# A helical minibinder against SpoIIAA

Target sequence: MVITKSLNGTEETFKVEGRLDTLAAPALLDELEQMDDHVDSVVFDFSELEYISSMGLRALVIASKKVNGALVIKNVSPRIMSILSTTGLDNTIRIE

Starting binder sequence: GREELRRLVNRLYRRSPAGRERFLDRLLDRLDAAGVPVNDPSGEAAFARIFRQVMAEIEAELDN

Folding the sequences together gives this model.
């Protein structure tokens, strides 16, 4: 898994590429814990995300709680969207 | 299928947003413990079984 960060004002975008699985989820959460204090909203760019496990789904829940719901997921493929919708995460996390 | 499961989650959310949060946490714990491949059609039956089990538990807790 590759994570690319970019900051625009107070919004930080994490582009997640490859597989967000049990091995990768801690790395994403570590990046969220290391965010600059002035960041107040987060974007996950899933345009290159190929796979998400149950631990990956848990990382999204934890991330949303860490930013007090100021999280949006963008560029979700139909396959990943199906997983998010059947777990109900699309009722909790904004998906564009 | 998926549509039925979505209806159950939406019903729980309308009844109790906090209950839906407990449902999601417990569901993910059990899917991970059982090694269910949520990305793959081969895991659909196991996912649905665990989903309904956890839903029934949460609903019973809300009834009390």
């Amino acid at each position: 898994m590759v994570i690319t960060k970019s900051l625009n004002g107070t919004e930080e975008t994490f582009k997640v590429e490859g597989r967000l699985d049990t091995l990768a989820a801690p790395a994403l959460l570590d990046e969220l814990e290391q965010m600059d204090d002035h960041v107040d909203s987060v974007v996950f760019d899933f345009s290159e995300l190929e796979y998400i496990s149950s631990m990956g789904l848990r990382a999204l829940v934890i991330a949303s709680k860490k930013v007090n719901g100021a999280l949006v997921i963008k560029n979700v493929s139909p396959r990943i969207m199906s997983i998010l919708s059947t777990t109900g995460l699309d009722n909790t996390i904004r998906i564009e | 299928g998926r549509e039925e499961l979505r209806r159950l989650v939406n019903r729980l959310y309308r009844r109790s947003p906090a209950g839906r949060e407990r449902f999601l946490d417990r569901l993910l714990d059990r899917l991970d413990a059982a090694g269910v491949p949520v990305n793959d059609p081969s895991g659909e039956a196991a996912f649905a079984r665990i989903f309904r089990q956890v839903m029934a538990e949460i609903e019973a807790e809300l009834d009390n």

The target is an anti-sigma factor antagonist, stage II sporulation protein AA (SpoIIAA), from Lachnospiraceae. The site spans a loop around Tyr51, a helix carrying Ser54, Leu57 and Arg58, and a mostly helical stretch from Arg79 to Thr92 that turns at Gly88. The 64-residue binder meets it with three helices and a loop.

All effects on binding described here, like the structures, come from computational prediction and have not been measured. Each round starts from the best design so far, the baseline.

## Binder helix 2 and its surroundings

Round 1 makes L28F in helix 2 and yields a better predicted binder. Like leucine, phenylalanine rests against target Leu57 and Arg58, but it adds packing and a backbone hydrogen bond with Ser54. Elsewhere, binder Leu31 reaches target Ser54 and binder Asp40 pairs with target Arg79, so the gain may reflect a wider adjustment. Phe28 enters the baseline.

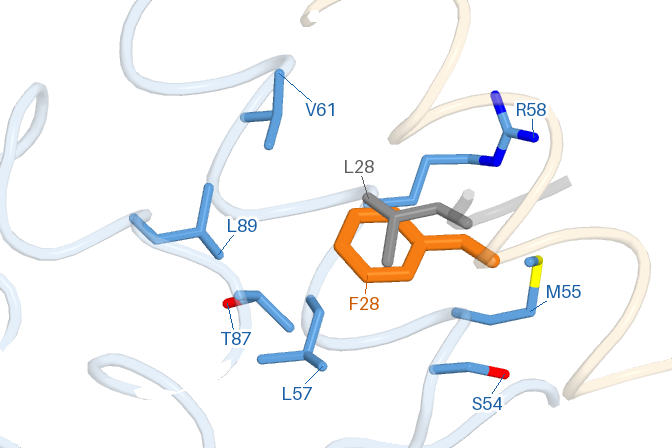
L28F near target Ser54, Leu57 and Arg58, with the old side chain gray, the new one orange and target residues blue. In every panel, a dashed line is a polar contact in that particular model; the text goes by what most predictions agree on, which may be fewer bonds.

Round 2 tries R6Q+D29A+F47E, one replacement per helix, and is strongly disfavored by the calculation. No reliable complex emerges. In the baseline, binder Arg6 and Asp29 form salt bridges with target Asp90 and Arg58, and binder Phe47 covers target Thr86. Losing any of these could be responsible.

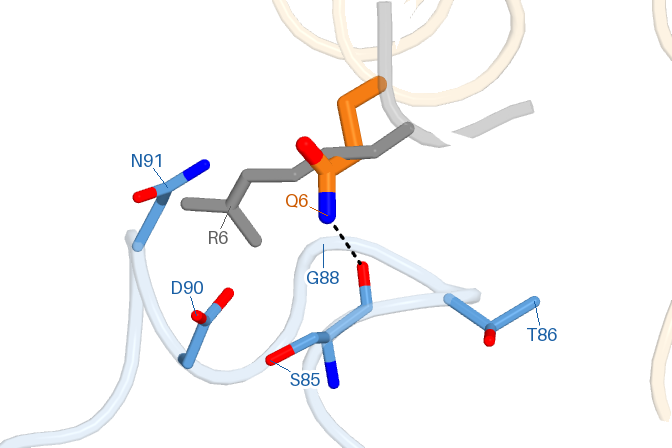
R6Q beside target Ser85, Asp90 and Asn91.

With F28E, round 3 is far less likely to bind, by the model. The binder's placement is uncertain, but a carboxylate is plausibly costly to bury where the ring lay against target Leu57, even with Arg58 nearby.

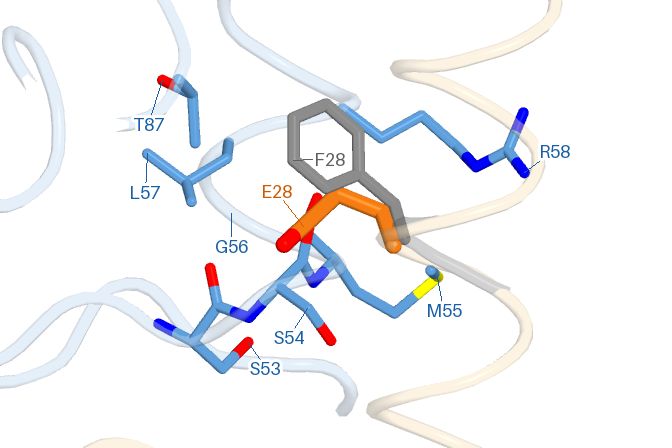
F28E superimposed on the baseline pose, near target Ser54, Leu57 and Arg58.

Round 4 introduces L31F, a turn further along helix 2, and gives a poorer predicted binder. Leucine sits against target Ser54. The larger ring may crowd that spot, though the model offers no dependable arrangement to confirm it.

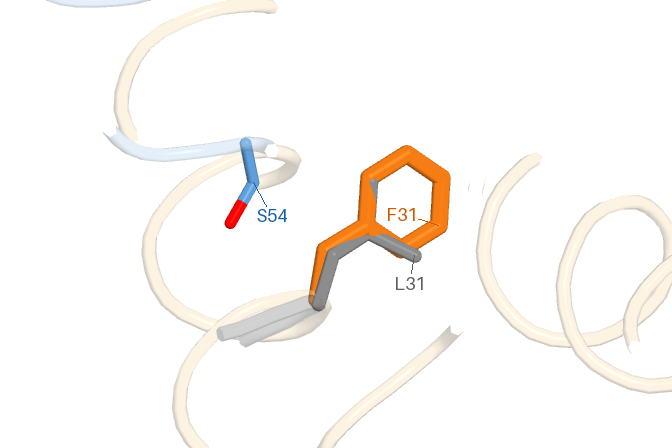
L31F next to target Ser54.

In round 5, F28Q is predicted to destabilize the complex. The docking is again unresolved. Glutamine is neutral but polar, and probably substitutes poorly for the ring against target Leu57.

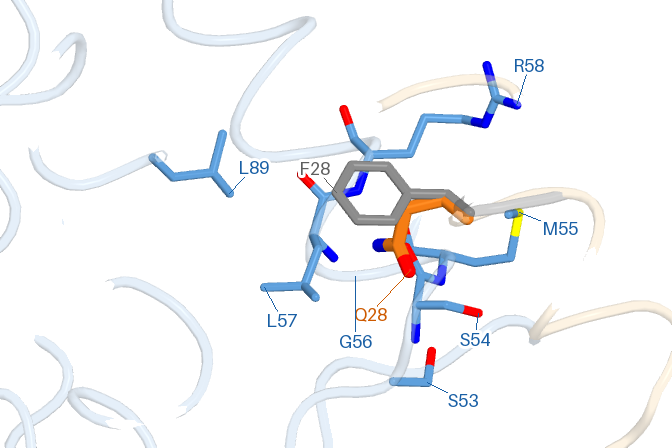
F28Q overlaid on the baseline pose, with target Ser54, Leu57 and Arg58.

Round 6 tests F28W, and the modelled interaction gets weaker. Tryptophan keeps the packing against target Ser54, Leu57 and Arg58 and extends to Val61. However, the backbone hydrogen bond with target Ser54 disappears, as does binder Leu31's contact there, suggesting that the bulkier ring shifts the helix.

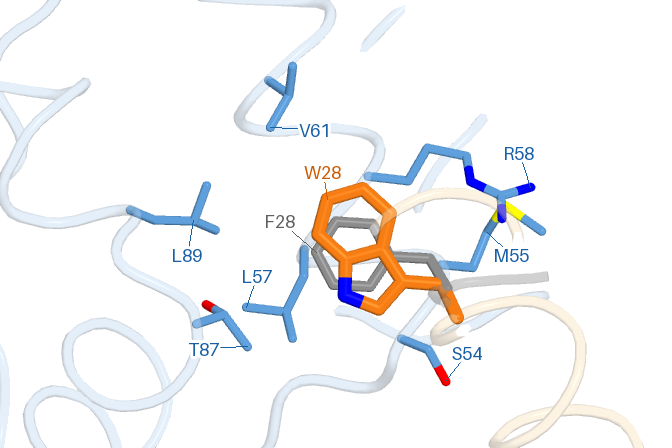
F28W among target Ser54, Leu57, Arg58 and Val61.

F28V, in round 7, makes a much poorer predicted binder. The model cannot place it with confidence. Valine is nonpolar, but its short, beta-branched side chain may both miss target Leu57 and suit the helix less well.

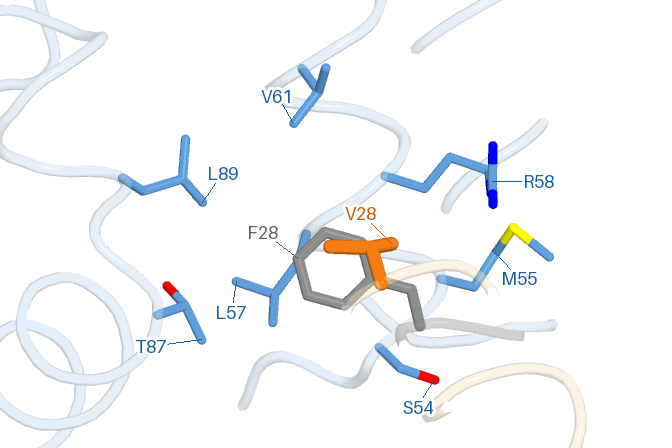
F28V facing target Ser54, Leu57 and Arg58.

## The binder loop and flanking helices

Round 8 combines R6N+L31Q+N39Y, which the calculation heavily disfavors. The replacements shorten binder Arg6, put a polar group opposite target Ser54, and enlarge binder Asn39, a loop residue that hydrogen-bonds to the backbone of target Ile52. With no trustworthy pose and several changes at once, the cause stays open.

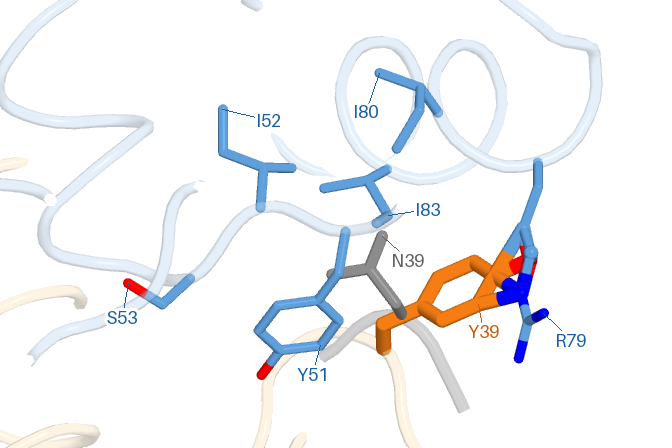
N39Y near target Tyr51, Ile52 and Arg79.

Round 9, R2P+D29F+V38L, leaves the modelled interaction about the same. Binder Pro2 only grazes target Thr86, where arginine made a hydrogen bond. Binder Phe29 trades a salt bridge for packing against target Met55 and Arg58, while loop position 38 moves from target Ser53 and Ile83 to Ser54 and Arg79. Gains and losses may cancel, and the baseline stands.

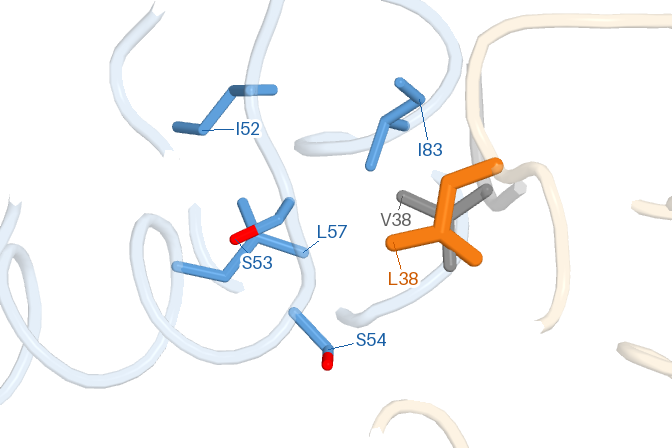
V38L with target Ser53, Ser54 and Ile83.

Round 10 makes R2F+F47M, and the design is less likely to bind, by the model. Both new side chains, in helices 1 and 3, still touch target Thr86, but phenylalanine cannot supply arginine's hydrogen bond. Binder Arg6 also loses its hydrogen bonds to target Ser85 and Asn91, which may contribute.

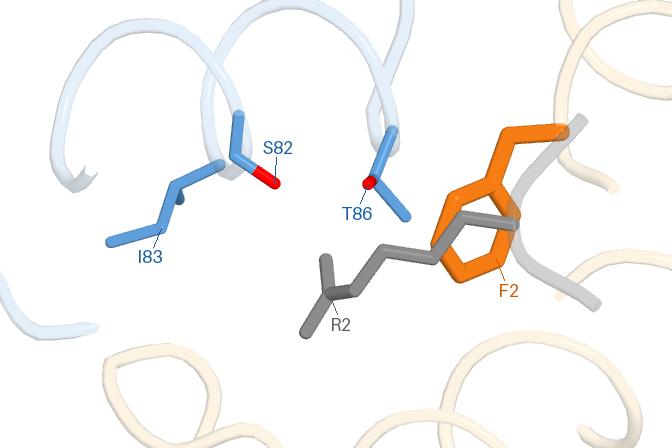
R2F beside target Ser82, Ile83 and Thr86.

In round 11, N39D+D40E is predicted to stabilize the complex. Binder Asp39 keeps the hydrogen bond to target Ile52's backbone, adds packing against target Arg79 and Ile83, and takes over the Arg79 salt bridge from position 40. Binder Glu40 merely brushes target Tyr51. The charge seems better placed at 39, although neither replacement is tested alone. Both are carried forward.

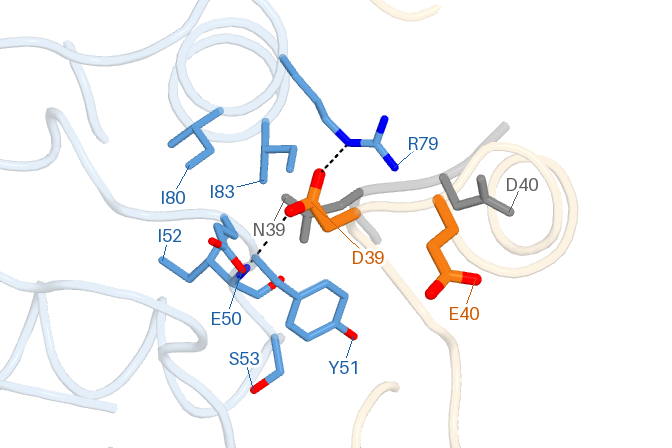
N39D+D40E near target Tyr51, Ile52, Arg79 and Ile83.

## The target's Gly88 turn and Arg58 helix

Round 12 places R20Y in helix 2 and produces a far better predicted binder. Arginine hydrogen-bonded to target Thr92 and the Gly88 backbone. Tyrosine lies against Gly88 and hydrogen-bonds to the backbone of target Thr87, Gly88 and Leu89. Glycine leaves the main chain accessible, which probably suits a flat ring with a hydroxyl. Binder Val9 and Tyr13 also gain packing nearby, although binder Arg2 and Arg6 lose polar contacts. Tyr20 joins the baseline.

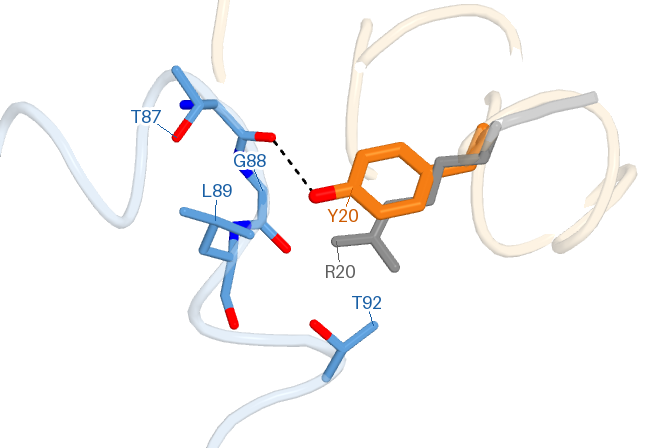
R20Y at target Thr87, Gly88, Leu89 and Thr92.

Round 13 tries V9P+Y13R+F47A, and the modelled interaction becomes much weaker. No convincing pose remains. The original binder residues cover target Thr87 and Gly88, Asn91 and Thr92, and Thr86, respectively. Proline may disrupt helix 1, and both aromatic rings are gone, but these effects cannot be separated.

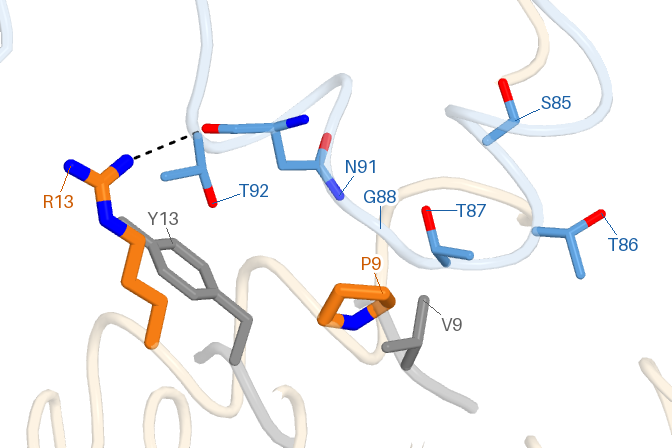
V9P+Y13R with target Thr87, Gly88, Asn91 and Thr92.

F28L+E59L+N64S, in round 14, is favored by the calculation. The restored leucine touches target Ser54, Leu57 and Arg58, as phenylalanine does in this baseline. Binder positions 59, in helix 3, and 64, at the chain's end, make no lasting target contact before or after. Binder Phe47 gains target Thr87 while other packing is lost, so the contacts do not explain the improvement. All three replacements are kept.

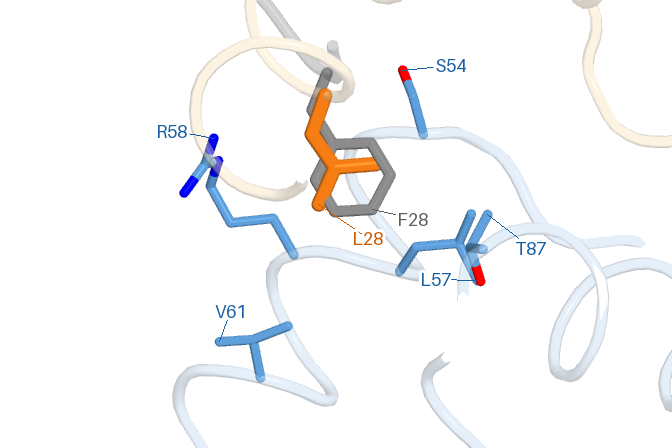
F28L against target Ser54, Leu57 and Arg58.

Round 15 makes Y20L, which is predicted to destabilize the complex greatly. Leucine still touches target Gly88 but has no hydroxyl, and the hydrogen bonds to the turn's backbone vanish. Nonpolar contact alone appears insufficient here, and Tyr20 stays.

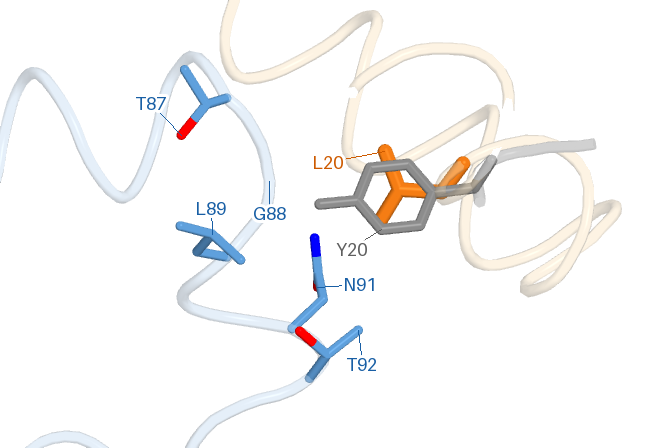
Y20L beside target Thr87, Gly88 and Leu89.

With D29T in helix 2, round 16 is about as likely to bind as the baseline, by the model. A hydrogen bond to target Arg58 replaces the salt bridge, suggesting that this charge is dispensable. The baseline keeps Asp29.

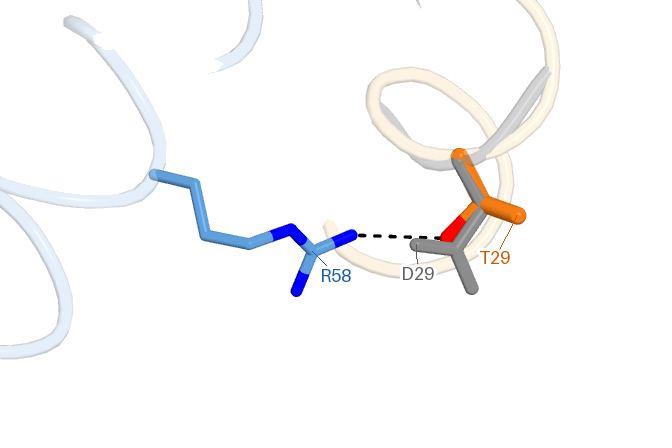
D29T next to target Arg58.

## The whole interface

The best design is that of round 14, a far better predicted binder than the start. It carries R20Y+N39D+D40E+E59L+N64S, with position 28 back at leucine.

Final binder sequence: GREELRRLVNRLYRRSPAGYERFLDRLLDRLDAAGVPVDEPSGEAAFARIFRQVMAEILAELDS

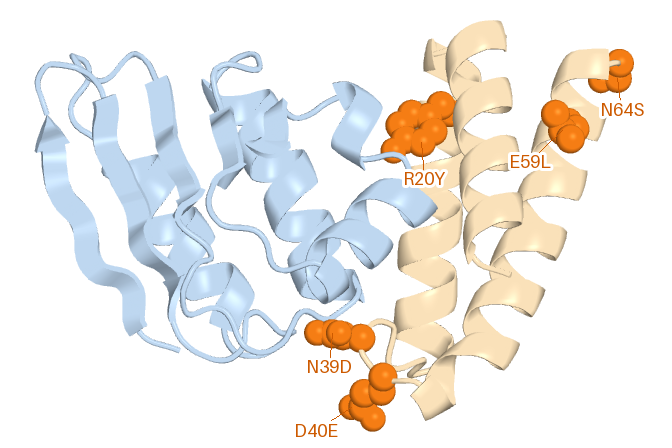
The final complex, with the target pale blue, the binder pale orange and side chains that differ from the start as orange spheres.

The predictions favor tyrosine at binder position 20, where it can both cover the target's Gly88 turn and hydrogen-bond to its backbone. At binder position 28 they favor leucine or phenylalanine against target Leu57, over valine, tryptophan or polar side chains. In the binder loop they favor Asp39 together with Glu40, with the aspartate engaging target Arg79 and the Ile52 backbone.

Binder position 29 appears tolerant, whereas phenylalanine at 31 is disfavored. Binder Val9, Tyr13 and Phe47 supply packing between target Thr86 and Thr92 and seem worth keeping, though they are changed only in combinations. The clearest things to avoid, by the model, are leucine at 20 and glutamate or valine at 28.